# Mutating a nanobody against an HPt domain

The surface this nanobody covers is a patch of helices and adjoining loops, where hydrophobic side chains lie among polar and charged ones. It belongs to a histidine-containing phosphotransfer (HPt) domain protein from Lachnospiraceae. All structures and outcomes here come from a predictive model, so real binding may differ.

Target sequence: MSELLDKCKAYGADVTGAMERFMDDEELYEMCLEQFADDPGFAGLEKAVGEKQYKEAFEHAHALKGVAGNLGLTPLFEAVCELVEPLRAEDYSNIDAEYARIEEERERLNKLIGR

Starting nanobody: EVQLVESGGGQVETGGSLRLSCQASGSTSSILLTAWFRQRPGKEREFVATIDLNNGKLTYGSSVKGRFTISRDNAKSTVYLQMNSLKPEDTAVYYCYAFTYSGNSWGQGTQVTVSS

Computed backbone of the complex, before any changes:
């Protein structure tokens, strides 16, 4: 198991599930992690939350949830779920705190891939 | 979900060219990255080329760099692999892959055979 996968495991990623989905191709997995870290949906979510455009925020968060799940990034996936479900229920009472947790996990993702 | 179908494989002489196509259907707007992989006889599957569909970034495996070109036609939801200066070691089954918001999709593969 490579240094990247060891770091992902230490982060709390479901490396076994992810490698199964990525056909055990670590190079492909790394390329997709890097694509995700640059995903414009993060900036889109930040903008939508800041402007209180919560339907748009839901769409960005829902897409980020799918990608985080596919990559096995469990801590980020859970943080995104904690925003997605209130947005789905139209409960906006704690959105800023829920968004802040996603930003924390994004920074951990950036550190994970050497940024 | 996204379905991928490869075409364009076949038999060609050393030094020849082929163009592979990967046509996507279904939720094609969800595709973030498309890649080509190949499996040579008796070898593990290996990376050939990628295109990041958000920013257009292209990446190539070292054994094909300079000879293969990945490209796309968004109107047809199709990604191409132009293979030039083909060698016997390029003989393989070539697979298309898509990384999407909802999961990973693989095509069935297309055989490329390069004769000496």
């Amino acid at each position: 198991m490579s240094e990247l996968l060891d770091k992902c495991k230490a982060y709390g990623a479901d490396v076994t599930g992810a490698m199964e989905r990525f056909m055990d191709d670590e190079e492909l997995y790394e390329m997709c992690l890097e694509q995700f870290a640059d995903d414009p949906g993060f900036a889109g979510l930040e903008k939508a939350v800041g402007e209180k455009q919560y339907k748009e925020a839901f769409e960005h968060a829902h897409a980020l949830k799918g990608v985080a799940g596919n990559l096995g990034l469990t801590p980020l996936f859970e943080a995104v779920c904690e925003l997605v479900e209130p947005l789905r229920a139209e409960d906006y009472s704690n959105i800023d705190a829920e968004y802040a947790r996603i930003e924390e996990e994004r920074e951990r993702l950036n550190k994970l891939i050497g940024r | 979900e996204v379905q991928l179908v490869e075409s364009g494989g076949g038999q060609v002489e050393t030094g020849g060219s082929l163009r592979l196509s990967c046509q996507a259907s279904g939720s094609t707007s969800s595709i973030l990255l498309t890649a080509w992989f190949r499996q040579r006889p008796g070898k593990e599957r290996e990376f050939v080329a990628t295109i990041d569909l958000n920013n257009g970034k292209l990446t190539y495996g070292s054994s094909v760099k300079g000879r293969f070109t990945i490209s796309r036609d968004n109107a047809k939801s199709t990604v191409y692999l132009q293979m030039n200066s083909l060698k016997p070691e390029d003989t393989a089954v070539y697979y298309c892959y898509a990384f999407t918001y909802s999961g990973n999709s693989w095509g069935q593969g297309t055989q490329v055979t390069v004769s000496s």

Residues are numbered sequentially along each chain, not by an antibody scheme. The nanobody uses its three variable loops (CDR1 to CDR3) and a framework face, where Phe37, Arg45, Phe47 and Trp106 meet the target's Met23, Glu27, Leu28 and Met31. Each trial mutates the template, the best design so far, and is compared with it.

## L32N and D52F

In CDR1, Leu32 rests on the target's Val67, while Asp52 in CDR2 grazes the target's Gln35. What happens when the first turns polar and the second aromatic?

Predicted binding is greatly reduced, and the model finds no reliable placement for the nanobody. Either mutation could be responsible.

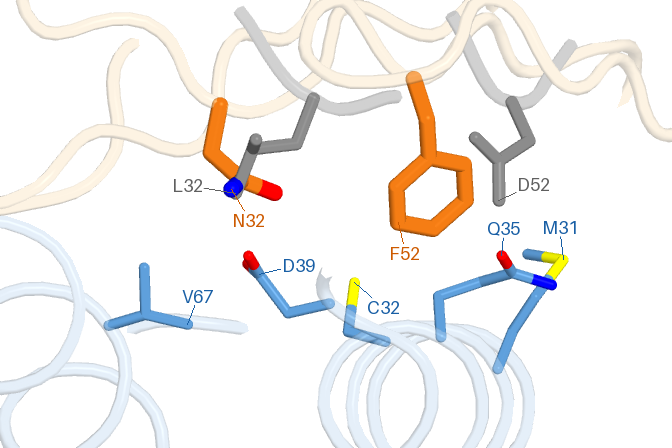
L32N and D52F near the target's Met31, Gln35, Asp39 and Val67, with old side chains gray, new ones orange and target residues blue. Throughout, dashed lines are the polar contacts of just the one model drawn; the text follows the consensus of the predictions, so the two can differ.

## N104V

Asn104 in CDR3 touches the target's Phe22 and hydrogen-bonds to its Asn70 and Arg21 backbone. How does a small, branched hydrophobic residue fare here?

The variant scores below the template. Valine only brushes Arg21, and the nanobody's backbone bond from Tyr101 to the target's Val67 disappears, although its Thr100 gains one to Asn70. Losing the amide's bonds may unsettle this version of the loop.

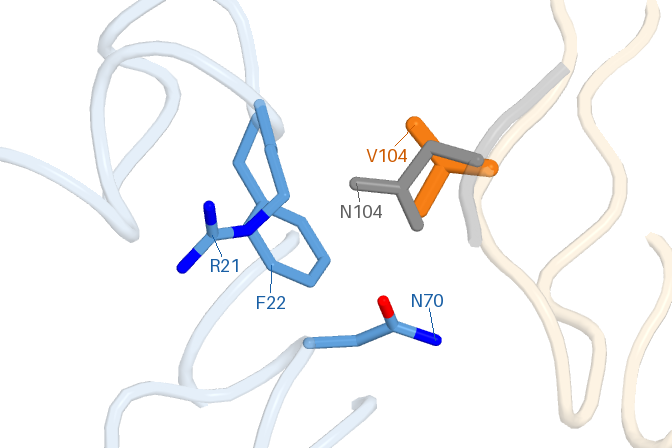
N104V beside the target's Arg21, Phe22 and Asn70.

## Y101F

Tyr101 in CDR3 lies against the target's Ala63 and shares a backbone hydrogen bond with its Val67. What does removing the hydroxyl do?

By the model, the variant is far less likely to bind and has no dependable pose. The contacts do not explain this, since phenylalanine retains both ring and backbone.

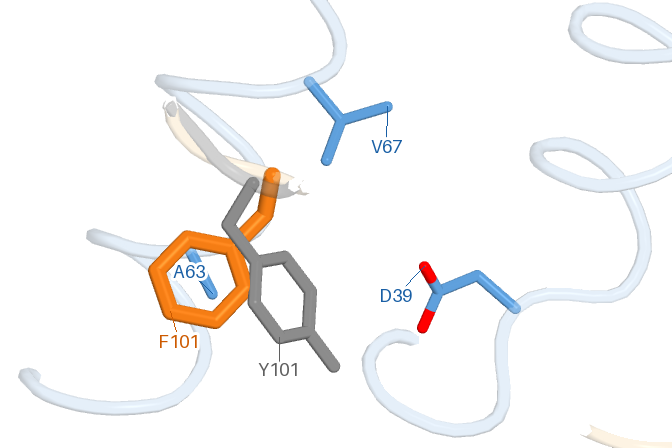
Y101F with the target's Asp39, Ala63 and Val67.

## F99L and G103S

Phe99 in CDR3 sits among the target's Phe22, Cys32, Val67 and Leu71, and Gly103 skims its Asn70. What follows from shrinking one and enlarging the other?

Predicted affinity falls sharply, leaving the pose uncertain. Leucine may underfill the hydrophobic pocket, or serine may restrict the loop.

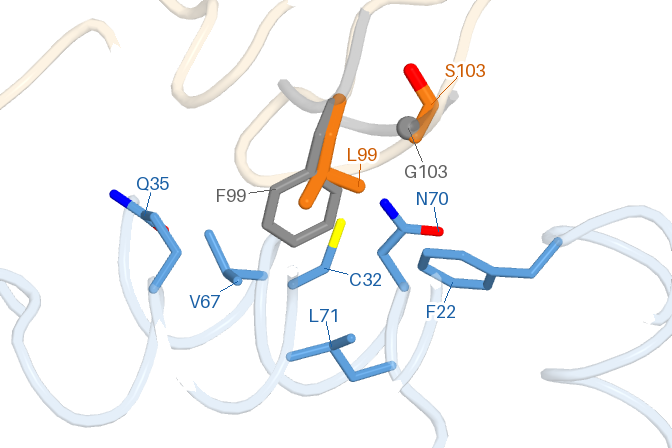
F99L and G103S, overlaid on the earlier design's pose, near the target's Phe22, Cys32, Val67, Asn70 and Leu71.

## L32A

The nanobody's Leu32 leans on the target's Val67. What if it is trimmed to a methyl group?

The mutation is predicted to be strongly deleterious, and no trustworthy complex emerges. Alanine probably reaches too little of the target to replace leucine's contact.

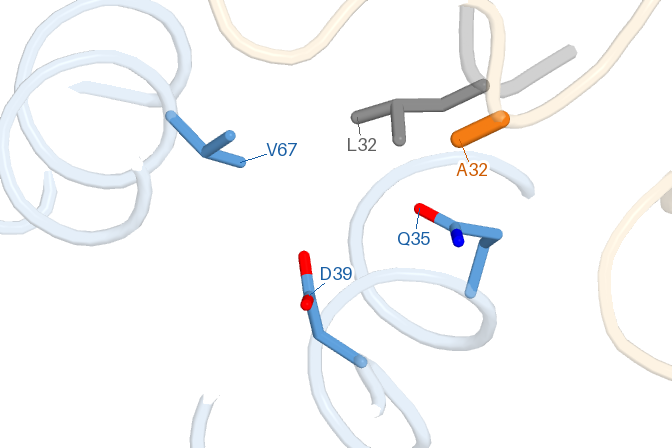
L32A near the target's Gln35, Asp39 and Val67.

## L32I and F99Y

The nanobody's Leu32 and Phe99 both touch the target's Val67, and Phe99 also meets Phe22, Cys32 and Leu71. How do close chemical relatives perform?

The pair scores far below the template, with no settled binding position. Isoleucine's branching or a hydroxyl in a greasy pocket could be the cause, but the trial cannot separate them.

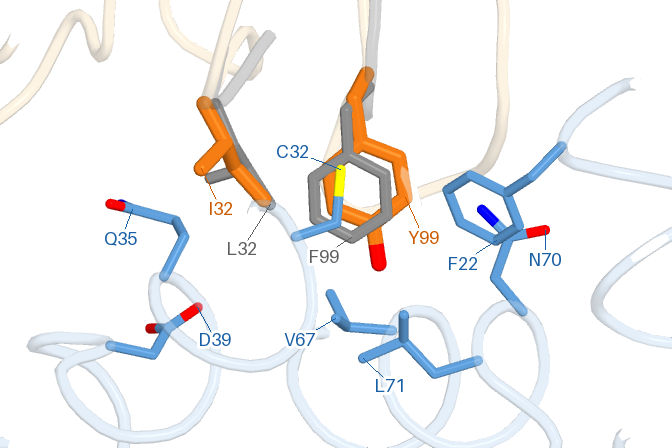
L32I and F99Y with the target's Phe22, Cys32, Val67 and Leu71.

## D52Y

The nanobody's Asp52 makes only glancing contact with the target's Gln35. What does a large aromatic side chain bring?

Predicted binding is much reduced. Tyrosine lies against Gln35 and hydrogen-bonds to the target's Asp39, but in CDR3, Tyr101 loses its backbone bond to Val67 and Asn104 leaves Phe22. The local gain seems to disturb the fit elsewhere in this template.

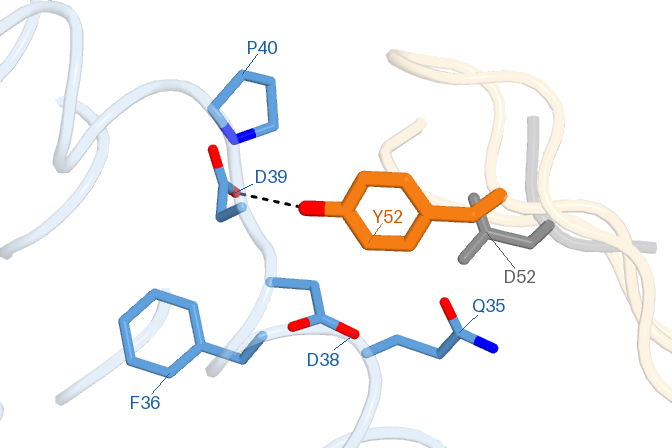
D52Y beside the target's Gln35, Asp38, Asp39 and Pro40.

## L32K

The nanobody's Leu32 offers the target's Val67 a purely hydrophobic contact. What happens with a long, positively charged residue?

Predicted affinity rises, and this variant becomes the template. Lys32 forms a salt bridge with the target's Asp39 and a backbone hydrogen bond with its Gln35. Lysine's reach and charge probably suit this acidic edge of the site, more than repaying the lost Val67 contact.

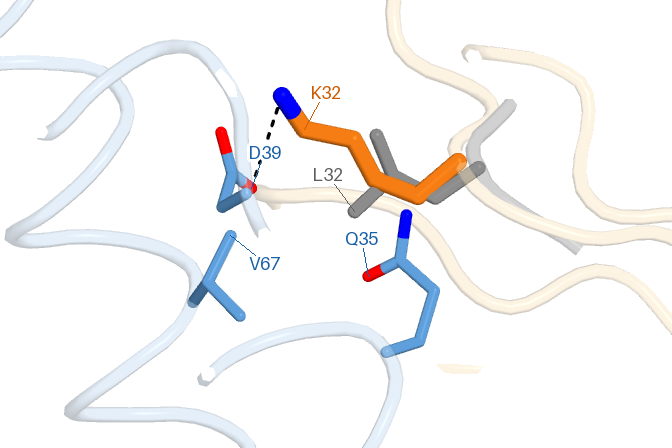
L32K with the target's Gln35, Asp39 and Val67.

## N104L

The nanobody's Asn104 still touches the target's Phe22 and bonds to its Arg21 and Asn70. What if leucine, similar in size but nonpolar, takes over?

This design is far less likely to bind, by the model. Leucine rests on Arg21 without any hydrogen bonds, and the nanobody's Lys32 loses its bond to Gln35. That distant loss suggests a shift across the interface.

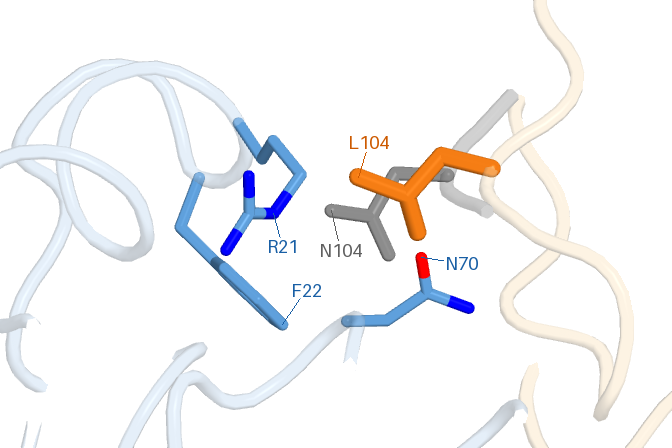
N104L near the target's Arg21, Phe22 and Asn70.

## D52Q and Y101K

The nanobody's Asp52 grazes the target's Gln35, and its Tyr101 contacts Ala63 and Val67. What comes of removing a negative charge and adding a positive one?

Predicted binding drops steeply. Gln52 lies against Gln35, and Lys101 keeps the backbone bond to Val67, but the Ala63 contact goes, as does Lys32's bond to Gln35. Neither mutation can be singled out.

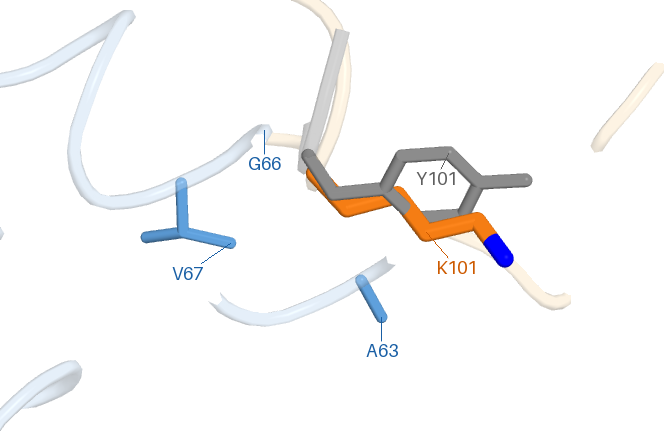
Y101K beside the target's Ala63, Gly66 and Val67.

## Y97S

Tyr97, at the base of CDR3, covers the target's Leu28 and Cys32. What does a small polar residue do in its place?

The change is predicted to be highly deleterious, and the model cannot place the nanobody with confidence. Removing the ring likely leaves a gap over this hydrophobic patch.

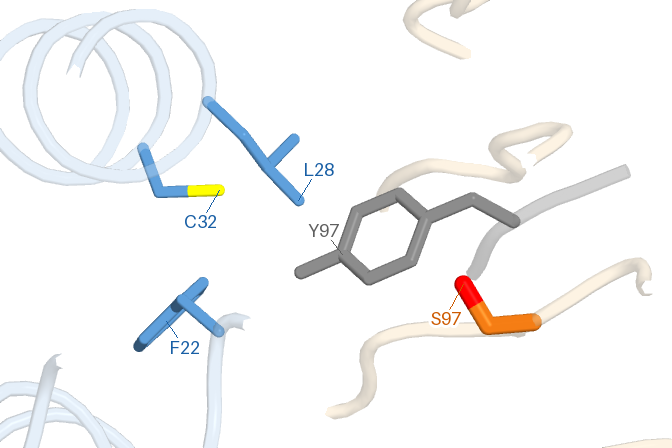
Y97S with the target's Phe22, Leu28 and Cys32.

## F99W and Y101G

The nanobody's Phe99 occupies the target's pocket of Phe22, Cys32, Val67 and Leu71, while Tyr101 meets Ala63 and Val67. What if one ring grows and the other is removed?

Predicted binding is improved, and both mutations enter the template. Trp99 keeps the pocket contacts, reaches Gln35 and hydrogen-bonds to Asn70. Gly101 hardly meets the target, but neighboring Ser102 now touches Gly66 and makes a backbone bond to Asn70. Some contacts go, including Asn104's bond to Arg21 and Asn54's touch on Pro40. Glycine may let the loop settle around the larger ring, though the credit belongs to the pair.

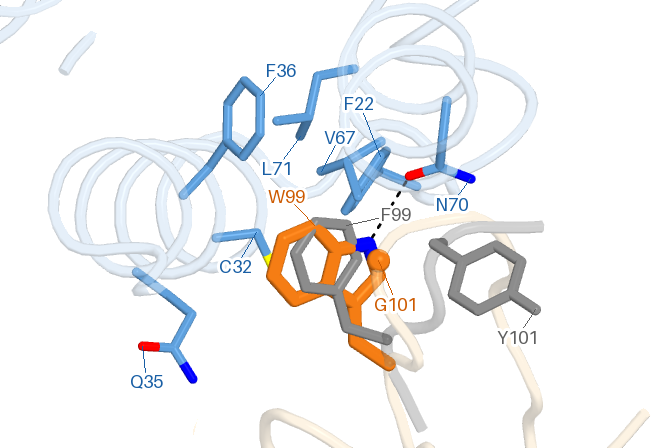
F99W and Y101G among the target's Phe22, Cys32, Gln35, Val67, Asn70 and Leu71.

## G101L and G103D

Gly101 in CDR3 skims the target's Gly66, Val67 and Asn70, and Gly103 also brushes Asn70. How does the loop respond when both gain side chains?

The variant scores well below the template. Leu101 rests on Val67 and Asp103 adds little contact, while the nanobody's Lys32 loses its salt bridge to Asp39. The loop may need the flexibility of one or both glycines.

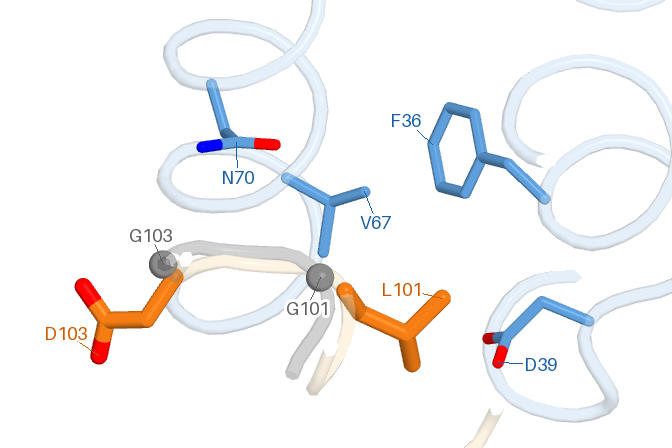
G101L and G103D near the target's Phe36, Asp39, Val67 and Asn70.

## D52Y

In the current template, the nanobody's Asp52 hydrogen-bonds to the target's Gln35. How does tyrosine fare in this setting?

Predicted binding is essentially unchanged, so Asp52 stays. Tyrosine lies against the target's Met31 and Gln35 and bonds to Glu34, apparently an even trade. Its earlier penalty evidently depended on the surrounding design.

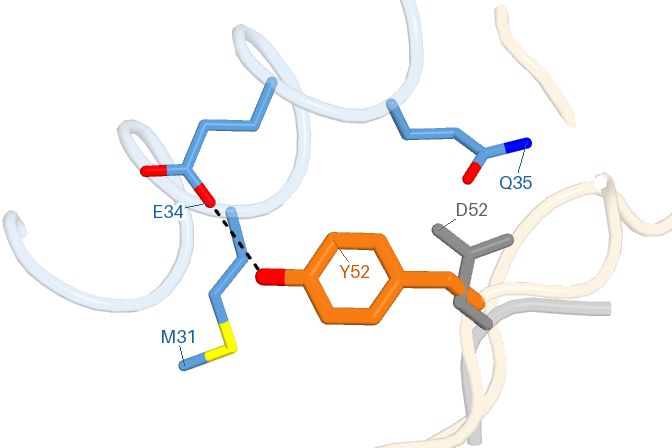
D52Y with the target's Met31, Glu34 and Gln35.

## N104L

The nanobody's Asn104 now touches the target's Phe22 and bonds to Asn70. What does leucine do alongside the altered CDR3?

Predicted affinity falls. Leucine contacts Phe22 and Leu28 but cannot bond to Asn70. The nanobody's Trp99 slips away from Gln35 and Val67, and Lys32 loses its bond to Gln35, so the new packing seems to displace more useful contacts.

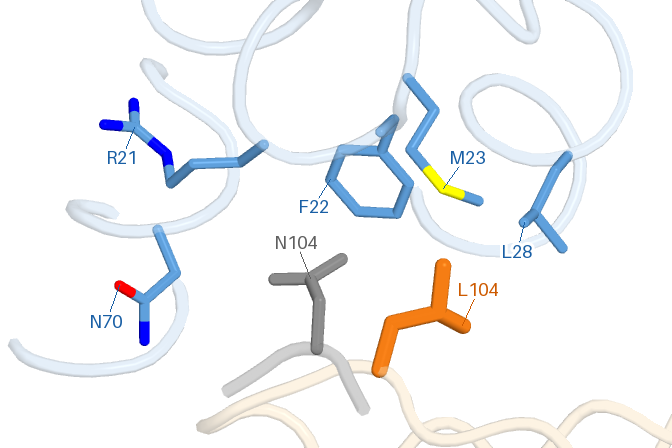
N104L beside the target's Arg21, Phe22, Leu28 and Asn70.

## K32S

The nanobody's Lys32 lies along the target's Gln35, bonds to it through the backbone and pairs with Asp39. What happens with a short, neutral polar residue?

The model rates binding far less likely. Serine hydrogen-bonds to Gln35, but the salt bridge is gone, and the nanobody's Trp99 loses its hold on Gln35, Val67 and Asn70. Polarity alone appears to be no substitute for length and charge.

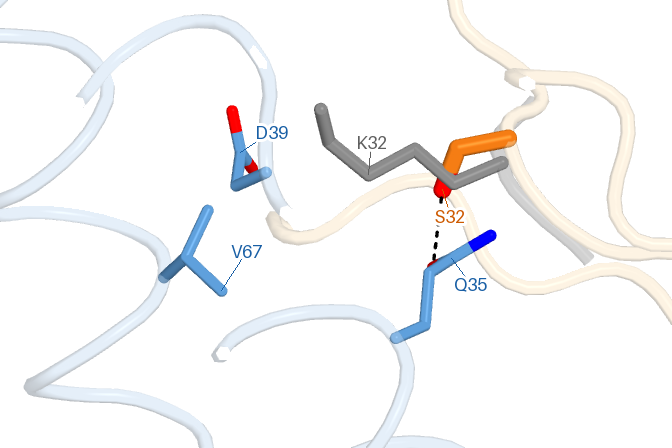
K32S near the target's Gln35, Asp39 and Val67.

## N54L

Asn54 in CDR2 lightly brushes the target's Gln35, Asp38 and Pro40. What does a hydrophobic side chain do at this rim?

The mutation is predicted to be beneficial and joins the template. Leu54 settles against all of these residues. It probably covers the proline ring and the carbon portions of the polar side chains, at little cost because asparagine made no hydrogen bond to them.

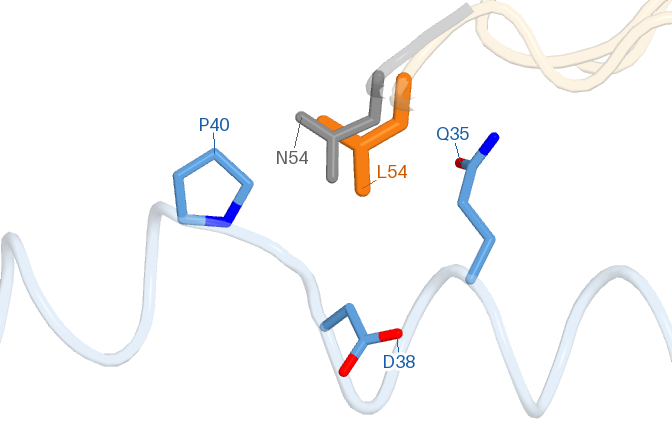
N54L with the target's Gln35, Asp38 and Pro40.

## Y97P and G103N

In CDR3, Tyr97 rests on the target's Leu28 and Gly103 grazes its Asn70. How do a rigid proline and an amide affect the fit?

Predicted binding is sharply reduced. Pro97 still touches Leu28, and the framework's Arg45 gains a salt bridge to the target's Asp25, but Leu54 leaves Asp38 and Pro40. Either mutation could alter the CDR3 backbone and tilt the nanobody.

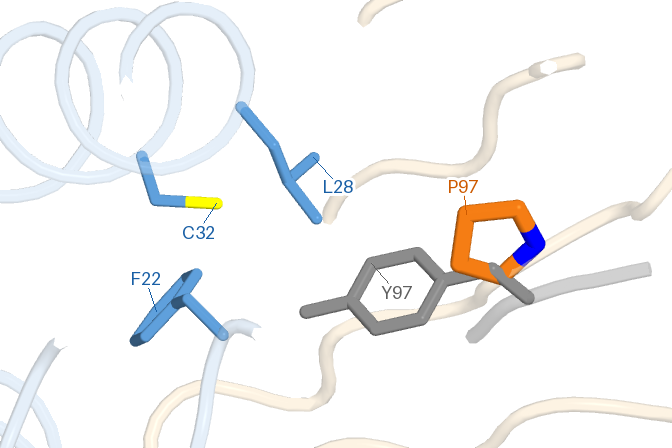
Y97P beside the target's Phe22, Leu28 and Cys32.

## N104V

The nanobody's Asn104 now contacts the target's Arg21 and Phe22 and bonds to Asn70. What does valine do in this template?

The change is predicted to be neutral, and Asn104 is kept. Valine retains only the Arg21 contact. However, the nanobody's Tyr97 gains a bond to the Arg21 backbone, and Phe37 and Arg45 reach Met23, which may compensate.

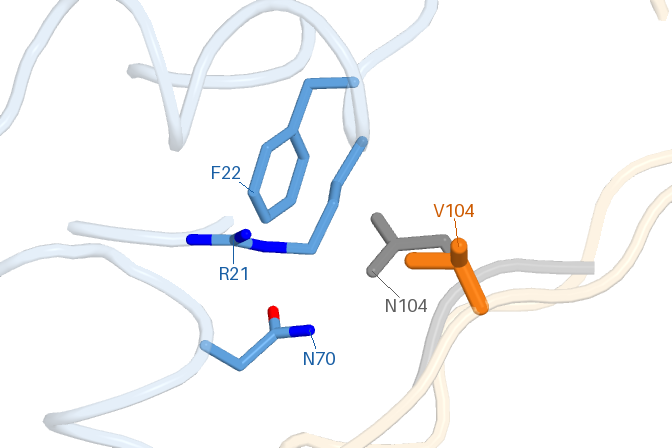
N104V near the target's Arg21, Phe22 and Asn70.

## What the target wants

The best design carries L32K, N54L, F99W and Y101G. It scores far above the starting nanobody, with a confidently predicted interface.

Final nanobody: EVQLVESGGGQVETGGSLRLSCQASGSTSSIKLTAWFRQRPGKEREFVATIDLLNGKLTYGSSVKGRFTISRDNAKSTVYLQMNSLKPEDTAVYYCYAWTGSGNSWGQGTQVTVSS

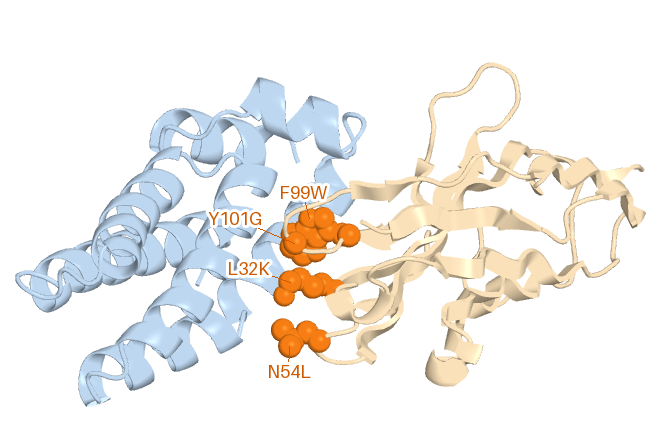
The final complex, with the target pale blue, the nanobody pale orange and mutated side chains as orange spheres.

The predictions favor a large aromatic residue at nanobody position 99, filling the target's pocket of Phe22, Cys32, Val67 and Leu71. Tryptophan, paired with Gly101, does best and also bonds to Asn70. Beside it, Tyr97 covers the target's Leu28, while framework aromatics cover Met23, Leu28 and Met31.

Toward the edge, the model prefers a long, positive side chain at position 32 to reach the target's Asp39, and leucine at 54 against Pro40. Aspartate at 52 and asparagine at 104, bonding to the target's Gln35 and Asn70, are the safer choices, since replacements at best break even.

The predictions argue against short residues at 32, leucine at 104 and removing the ring at 97. Keeping Gly103 also looks prudent, although it is only ever changed alongside another mutation.